Student: The site on this DUF2267 domain-containing protein from Lichenibacterium mixes greasy methionines with acidic side chains, mostly on helices beside a short loop. How can a nanobody cover the nonpolar surface while accommodating charges that prefer water?

The target is: MQDLIDHVSTEAGLEPATARKAIGIVLDFVQKNVPPDTSAAVIDRVPGARAAASAAAEDEAEGGGSATPGLMGLADRLMAEGVGMGAMQSLGRAMFEGLRRHVGDGPVDDVAKAIPELQHVM

The starting nanobody is: QVQLVESGGGLVQPGGSLRLSCAASRSIDSSIVVGWYRQAPGKERESVASHGGGGSTDYADSVKGRFTISRDNAKNTVYLQMNSLKPEDTAVYYCTTLDLRVMEMSWGQGTQVTVSS

Modelled complex:
Amino acid sequence: MQDLIDHVSTEAGLEPATARKAIGIVLDFVQKNVPPDTSAAVIDRVPGARAAASAAAEDEAEGGGSATPGLMGLADRLMAEGVGMGAMQSLGRAMFEGLRRHVGDGPVDDVAKAIPELQHVM
Amino acid sequence: QVQLVESGGGLVQPGGSLRLSCAASRSIDSSIVVGWYRQAPGKERESVASHGGGGSTDYADSVKGRFTISRDNAKNTVYLQMNSLKPEDTAVYYCTTLDLRVMEMSWGQGTQVTVSS
Repeated sequence: MQDLIDHVSTEAGLEPATARKAIGIVLDFVQKNVPPDTSAAVIDRVPGARAAASAAAEDEAEGGGSATPGLMGLADRLMAEGVGMGAMQSLGRAMFEGLRRHVGDGPVDDVAKAIPELQHVM
Repeated sequence: QVQLVESGGGLVQPGGSLRLSCAASRSIDSSIVVGWYRQAPGKERESVASHGGGGSTDYADSVKGRFTISRDNAKNTVYLQMNSLKPEDTAVYYCTTLDLRVMEMSWGQGTQVTVSS
């Protein structure tokens, strides 16, 4: 998990704490928007990723539970944590590159198939 | 830069319907996520609906089953069909696009929808 945070922090120009939160937010989005087996093939194979996704889910619930749906909502959540629109493309590319290093191309490609629009930022 | 122009707003009775349209100044394709936001007086802006270009649609719980987002890529137009309208749907509705290739978000000027008896 720390290697992924460092990679994202460097490539997206984010403070490490912001990168950790951003990764958790994206993982929470993935687990809510793809079949459980598809998300587990990625999240459960990266040490600490499940905890990061759970922390993001708890933070959203504490914020009143008014989640904006879809990719627009993901962008809104990331902006609320200080990730500017210009950094989001770098975040997506760095995150999925890091995930491919941990779990291989297959599981990451399956996420992209479940959320086709992500293919434009991977 | 995409310019977005909304139309179709107005005054309607509770239980009524309206269809909002949004004309985009350039081609919208599968890399363009389109959506509608609304802002009621004294409230924060909220997402209403989005359409991912790949066929995915998402709706706020408060409008699910009553509102339908659609897109006509050939006409560069986005629609919001609003049925069974309620006074709490009163707001300015904004058309939005998110271009995933460059991570740019664009907004229209907004169109007023008022649901009042």

Tutor: We can compare each mutant with the template, the best design so far. All structures and binding effects here are predictions, not experimental findings. Numbering is sequential along each chain rather than by an antibody scheme, and mutations are always in the binder.

Student: Does G35S+G52N+Y59S make this nanobody a better binder?

Tutor: No, it is predicted to be worse. The original residues only graze target M72, E117 and P69, respectively, and the mutant has no reliable pose. The glycines may leave necessary room, but no single mutation can be blamed.

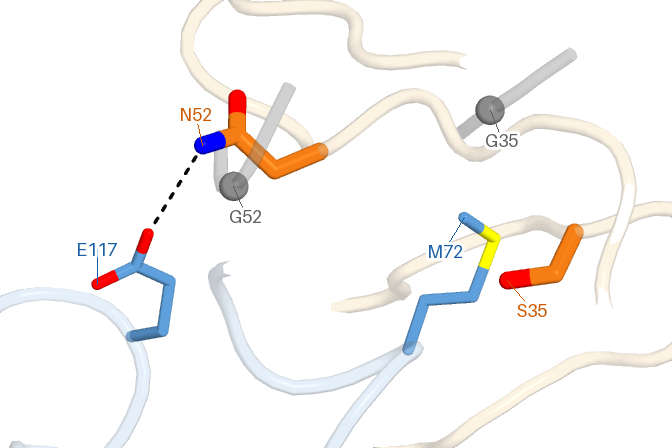
G52N and G35S near target M72 and E117, with old side chains gray, new ones orange and target residues blue. Only one of the repeated predictions is pictured each time, with dashes for its possible hydrogen bonds; the discussion ignores those that don't recur across predictions.

Student: Does the L100Q mutant lose affinity?

Tutor: Yes, predicted affinity is lost. L100 in CDR3 rests against target E117 and H120, whereas the glutamine mutant cannot be placed confidently. A polar amide probably replaces that packing poorly.

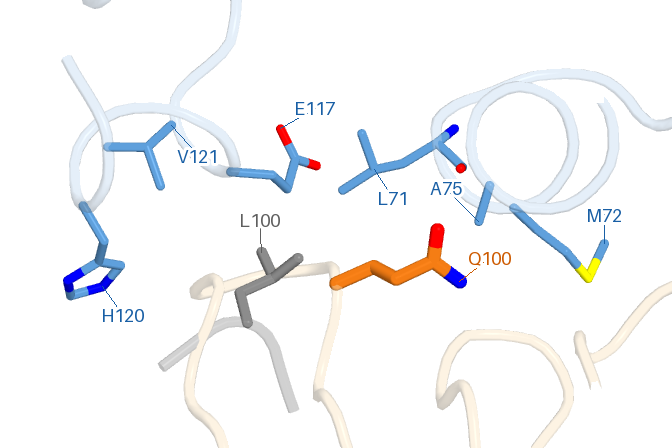
L100Q among target L71, M72, E117, H120 and V121.

Student: Will G54Q let the binder engage more strongly?

Tutor: No, about as strongly in the model, so the template stays. This CDR2 position hydrogen-bonds to target E117 through its backbone, which glutamine preserves. Packing appears against E117, and binder Y37 and S50 gain contacts, but binder S31 leaves target H120.

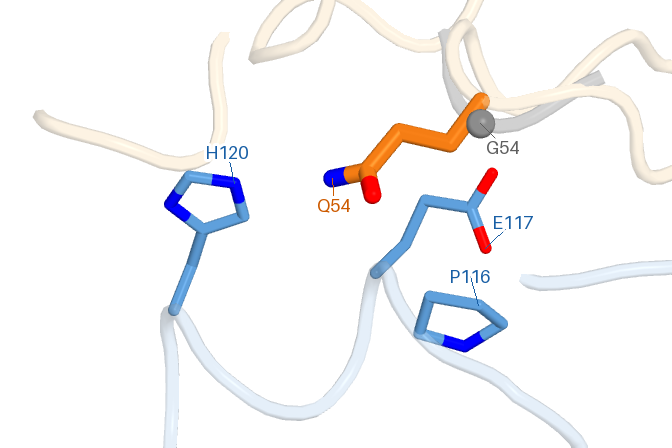
G54Q beside target P116, E117 and H120.

Student: Give a verdict on G55L+L98E+V102L: tighter, looser or the same?

Tutor: Looser, by prediction, with no dependable pose. Binder G55 and V102 have little or no target contact, while L98 lies against target M72. Putting a carboxylate on that methionine is a plausible cause, though it is not isolated.

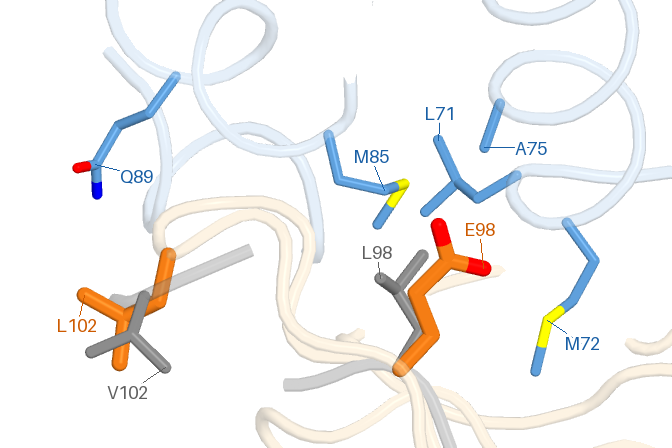
L98E and V102L laid onto the template's pose, near target M72, M85 and Q89.

Student: Does S30E+S56D+L100V make a better binder?

Tutor: No, the prediction is worse, and the pose is uncertain. Binder S30 brushes target E117 and S56 hydrogen-bonds to it, so two new acids could be repelled. Valine may also be too short to reproduce leucine's packing.

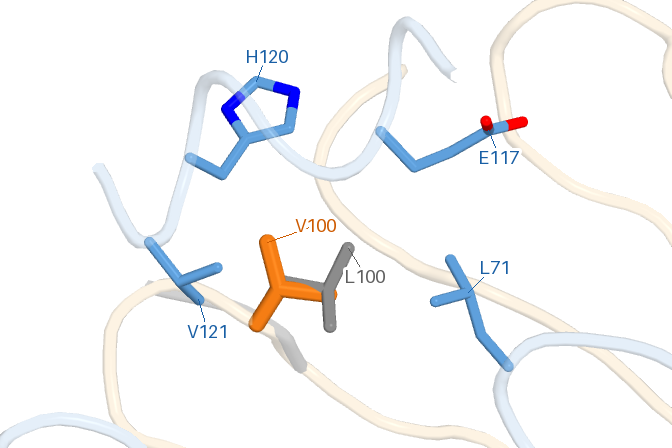
L100V overlaid on the template's pose, with target L71, E117, H120 and V121.

Student: Does S31Y cost affinity?

Tutor: Yes, computed affinity falls. The small CDR1 serine sits against target H120, and with tyrosine no convincing pose emerges. The ring may simply not fit.

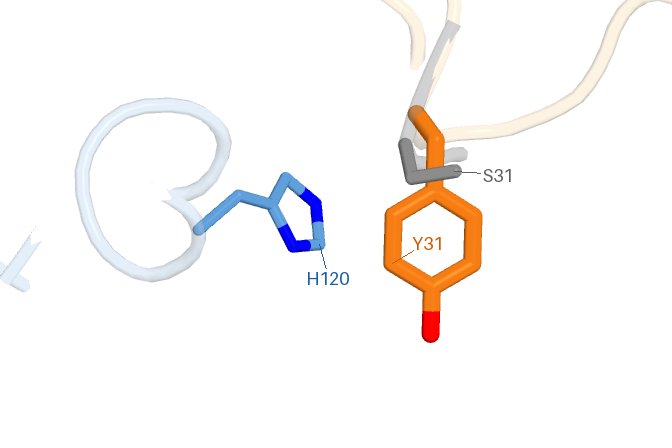
S31Y next to target H120.

Student: Will M105R let it engage more strongly?

Tutor: Yes, far more strongly in the prediction, and this becomes the template. Binder M105 only skims target M72 and M85. Arginine lies against M72 and forms a salt bridge with target D76, apparently serving both chemistries with its hydrocarbon stem and charged tip. Binder V33 and T96 also gain packing, although S56 loses its bond to target E117.

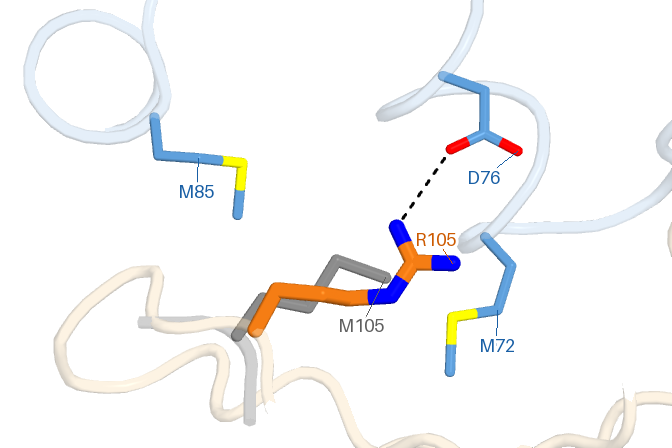
M105R with target M72, D76 and M85.

Student: What is the verdict on Y59I+T96W+R105K?

Tutor: Much looser, the model says, with no trustworthy pose. Binder T96 and R105 both contact target M72, while Y59 is peripheral. Tryptophan may crowd the methionine, and lysine keeps the charge without arginine's hydrogen-bonding geometry. These effects cannot be separated.

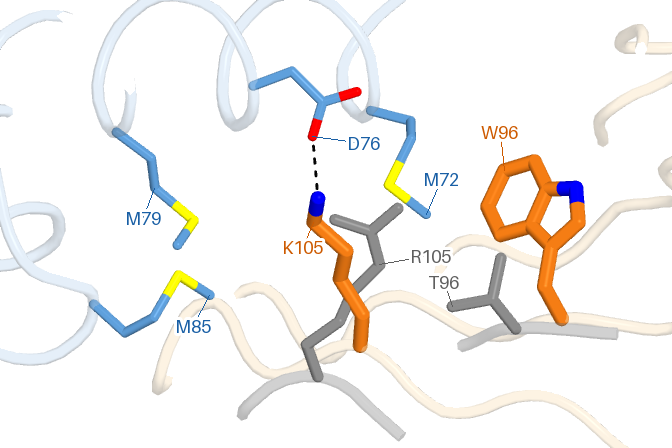
R105K and T96W near target M72, D76, M79 and M85.

Student: Does G52D improve the binder?

Tutor: No, predicted binding is no different, and the mutation is not kept. Glycine hardly reaches target E117. Aspartate packs against it but brings like charges together, so gain and penalty may cancel.

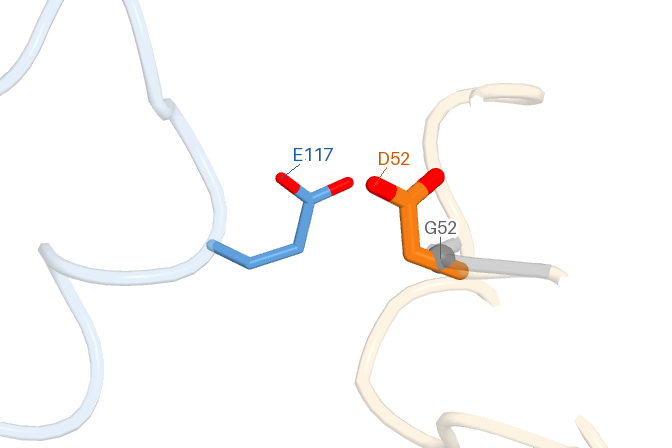
G52D beside target E117.

Student: Does D58F+R101L+R105Q lose affinity?

Tutor: Yes, a large loss is predicted, without a reliable pose. In the template, binder D58 meets target P69 and G70, and the R101 backbone bonds to target Q89. Neutral glutamine cannot keep the R105 salt bridge to target D76, a likely cost, though all three mutations may contribute.

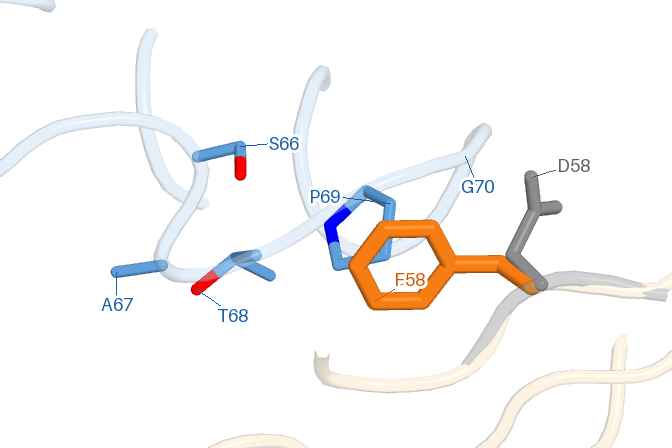
D58F laid onto the template's pose, along target S66 to G70.

Student: Will V34M+G54K+L100Y strengthen engagement?

Tutor: No, modelled binding weakens. Binder Y100 hydrogen-bonds to the backbones of target L71 and A75 and packs against L71 and L118. However, K54 trades the backbone bond to target E117 for contact with P116, and binder R105 slips off target M72. Position 34 stays marginal. New hydrogen bonds evidently need not add up to a better interface.

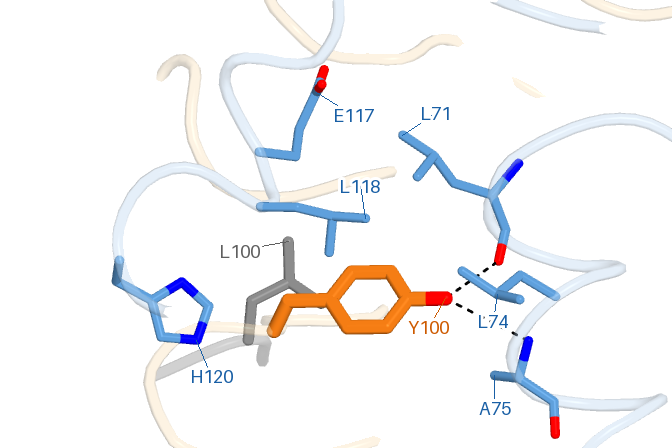
L100Y among target L71, A75, E117, L118 and H120.

Student: Is G52T+D58T+E104F tighter, looser or the same?

Tutor: About the same, as computed, so the template stands. Binder T52 gains a hydrogen bond to target E117, T58 keeps target P69 but loses G70, and position 104 still scarcely meets target M85. Elsewhere, binder M103 gains target V121 while V33 loses target L71.

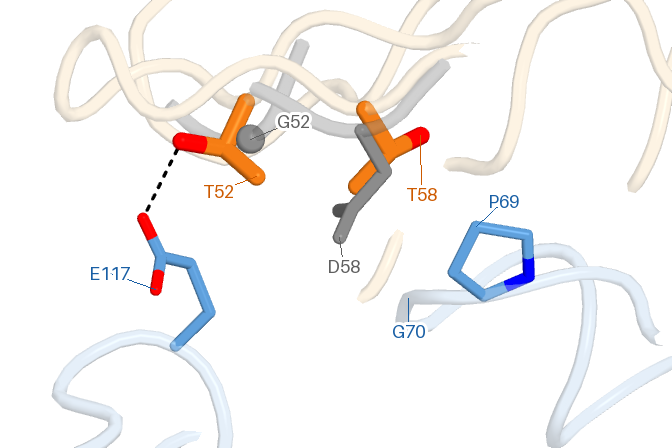
D58T and G52T with target P69, G70 and E117.

Student: Does G53K make it a better binder?

Tutor: No, a worse one in the prediction. Where glycine grazes target E117, lysine adds packing and a backbone hydrogen bond, but no salt bridge. Binder G54 and R101 lose their backbone bonds to target E117 and Q89, suggesting a costly rearrangement.

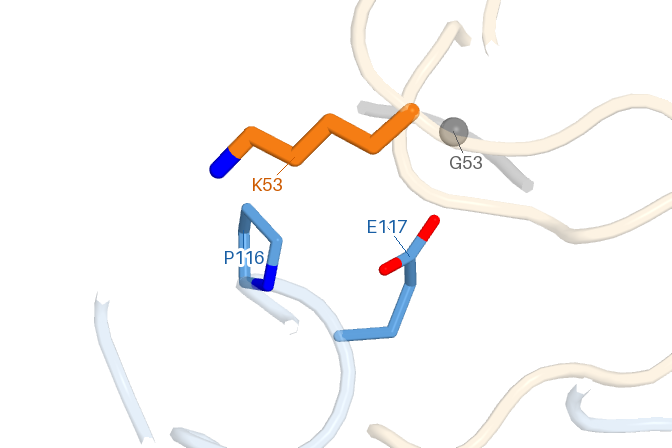
G53K near target P116 and E117.

Student: Does V34A+G52D+L98I lose affinity?

Tutor: No, it gains predicted affinity and becomes the template. Binder I98 keeps leucine's contact with target M72 and also reaches M85. A34 remains marginal, D52 sits near the like charge of target E117, and R105 loses its packing against target M72. Since G52D alone is neutral, the isoleucine is an appealing explanation, but V34A or the combination could matter.

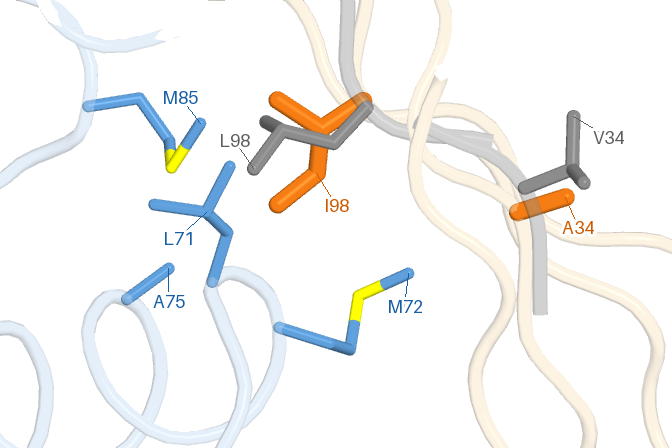
L98I and V34A with target L71, M72, A75 and M85.

Student: Will S50G let the binder engage more strongly?

Tutor: Yes, more strongly according to the model, and it joins the template. Serine's contact with target M72 disappears, but binder D52 now hydrogen-bonds to the target L71 backbone, and D58 to target T68. Removing a side chain may let CDR2 settle more favorably.

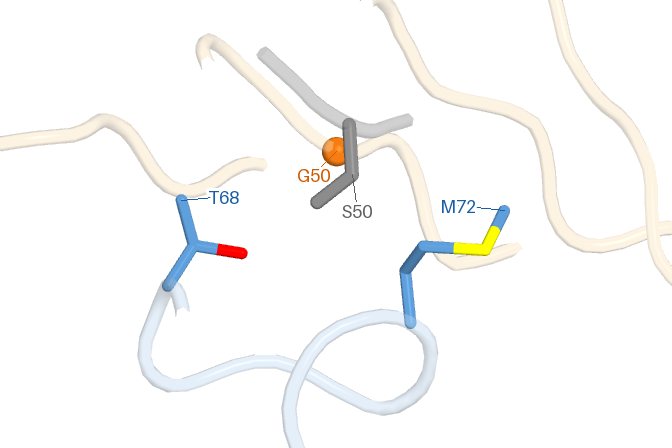
S50G near target T68 and M72.

Student: Your verdict on G35V?

Tutor: Far looser, by prediction. Glycine lies just at the edge of target M72, and the valine mutant has no credible pose. A branched side chain probably takes space that the methionine needs, consistent with the earlier mutant containing G35S.

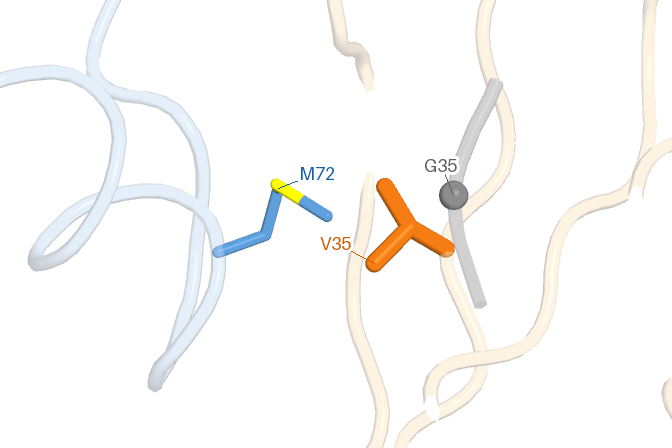
G35V beside target M72.

Student: Does D58E+I98P+L100Y give a better binder?

Tutor: No, a far worse one is predicted, with no settled pose. All three positions have work in the template: D58 bonds to target T68, I98 covers target M72 and M85, and L100 meets target E117 and H120. Proline might distort CDR3, but its share is unknown.

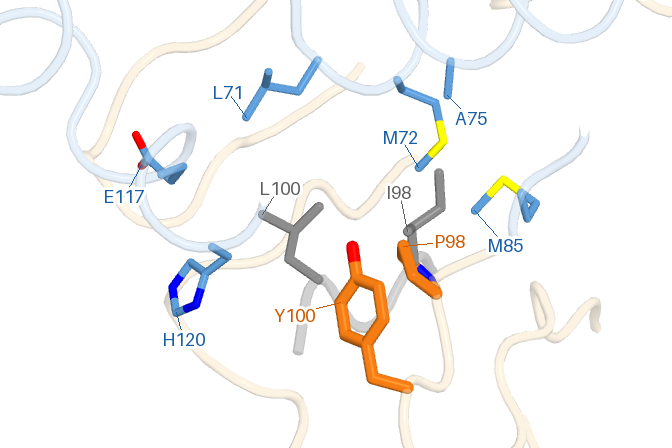
L100Y and I98P overlaid on the template's pose, with target M72, M85, E117 and H120.

Student: Does the G53N mutant lose affinity?

Tutor: Yes, predicted affinity drops sharply. Asparagine, like glycine, hardly touches target E117, so local contacts explain little. Elsewhere, binder S47 loses hydrogen bonds to the target backbone at S66 and T68, and D52 loses its bond to target L71 while nearing E117. Together with G53K, this suggests that the loop's shape depends on glycine.

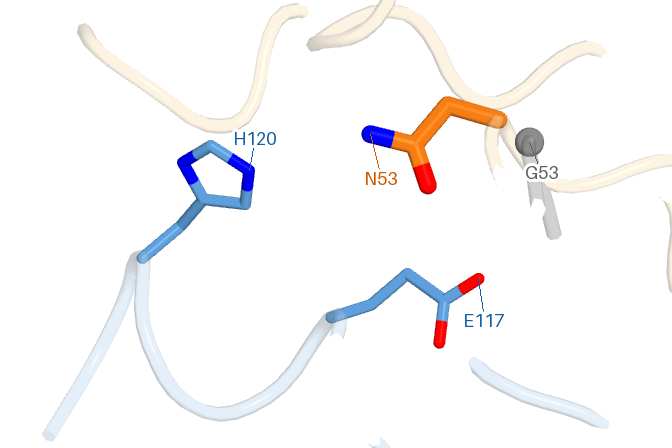
G53N near target E117 and H120.

Student: Will G54D+T96Y+L100W make it engage more strongly?

Tutor: No, much less strongly in the model, which cannot place it reliably. Aromatic rings may overfill the spaces where binder T96 meets target M72 and L100 meets target H120. Aspartate also adds negative charge where G54 bonds to target E117.

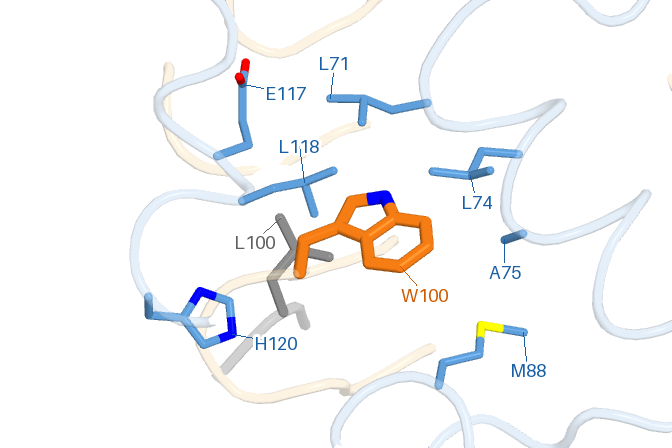
L100W among target L71, M88, E117, L118 and H120.

Student: Which design is best overall?

Tutor: The one carrying V34A+S50G+G52D+L98I+M105R. It is predicted to bind far better than the start, with moderate confidence in its interface.

Its sequence is: QVQLVESGGGLVQPGGSLRLSCAASRSIDSSIVAGWYRQAPGKERESVAGHDGGGSTDYADSVKGRFTISRDNAKNTVYLQMNSLKPEDTAVYYCTTIDLRVMERSWGQGTQVTVSS

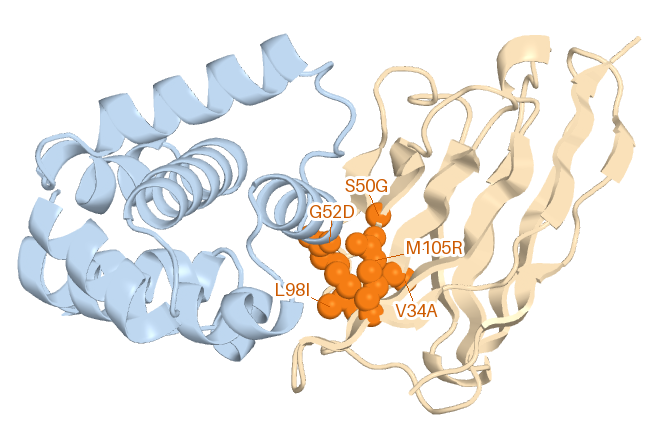
The final complex, with the target pale blue, the binder pale orange and side chains that differ from the start as orange spheres.

Student: So what does this target want from a binder?

Tutor: The predictions favor a mostly nonpolar surface around target L71, M72 and M85, supplied by binder V33, Y37, T96, I98 and M103, with leucine at 100 against target E117 and H120. The clearest single gain comes from arginine at 105, which pairs with target D76 alongside a hydrogen bond from binder Y37.

Around that core, they favor hydrogen bonds from binder S47 and D58 to the target loop, from D52 to the target L71 backbone, and from the backbone at 54 to target E117. Glycine is preferred at binder positions 35, 50 and 53, probably for space and backbone freedom.

They argue against glutamine at 100 and tyrosine at 31. Less certainly, because these mutations come in groups, they disfavor large rings at 96 or 100, an acid or proline at 98, and replacing R105. Nor does target E117 appear to reward a nearby lysine: an added charge seems useful only when it reaches its partner and leaves the surrounding fit largely intact.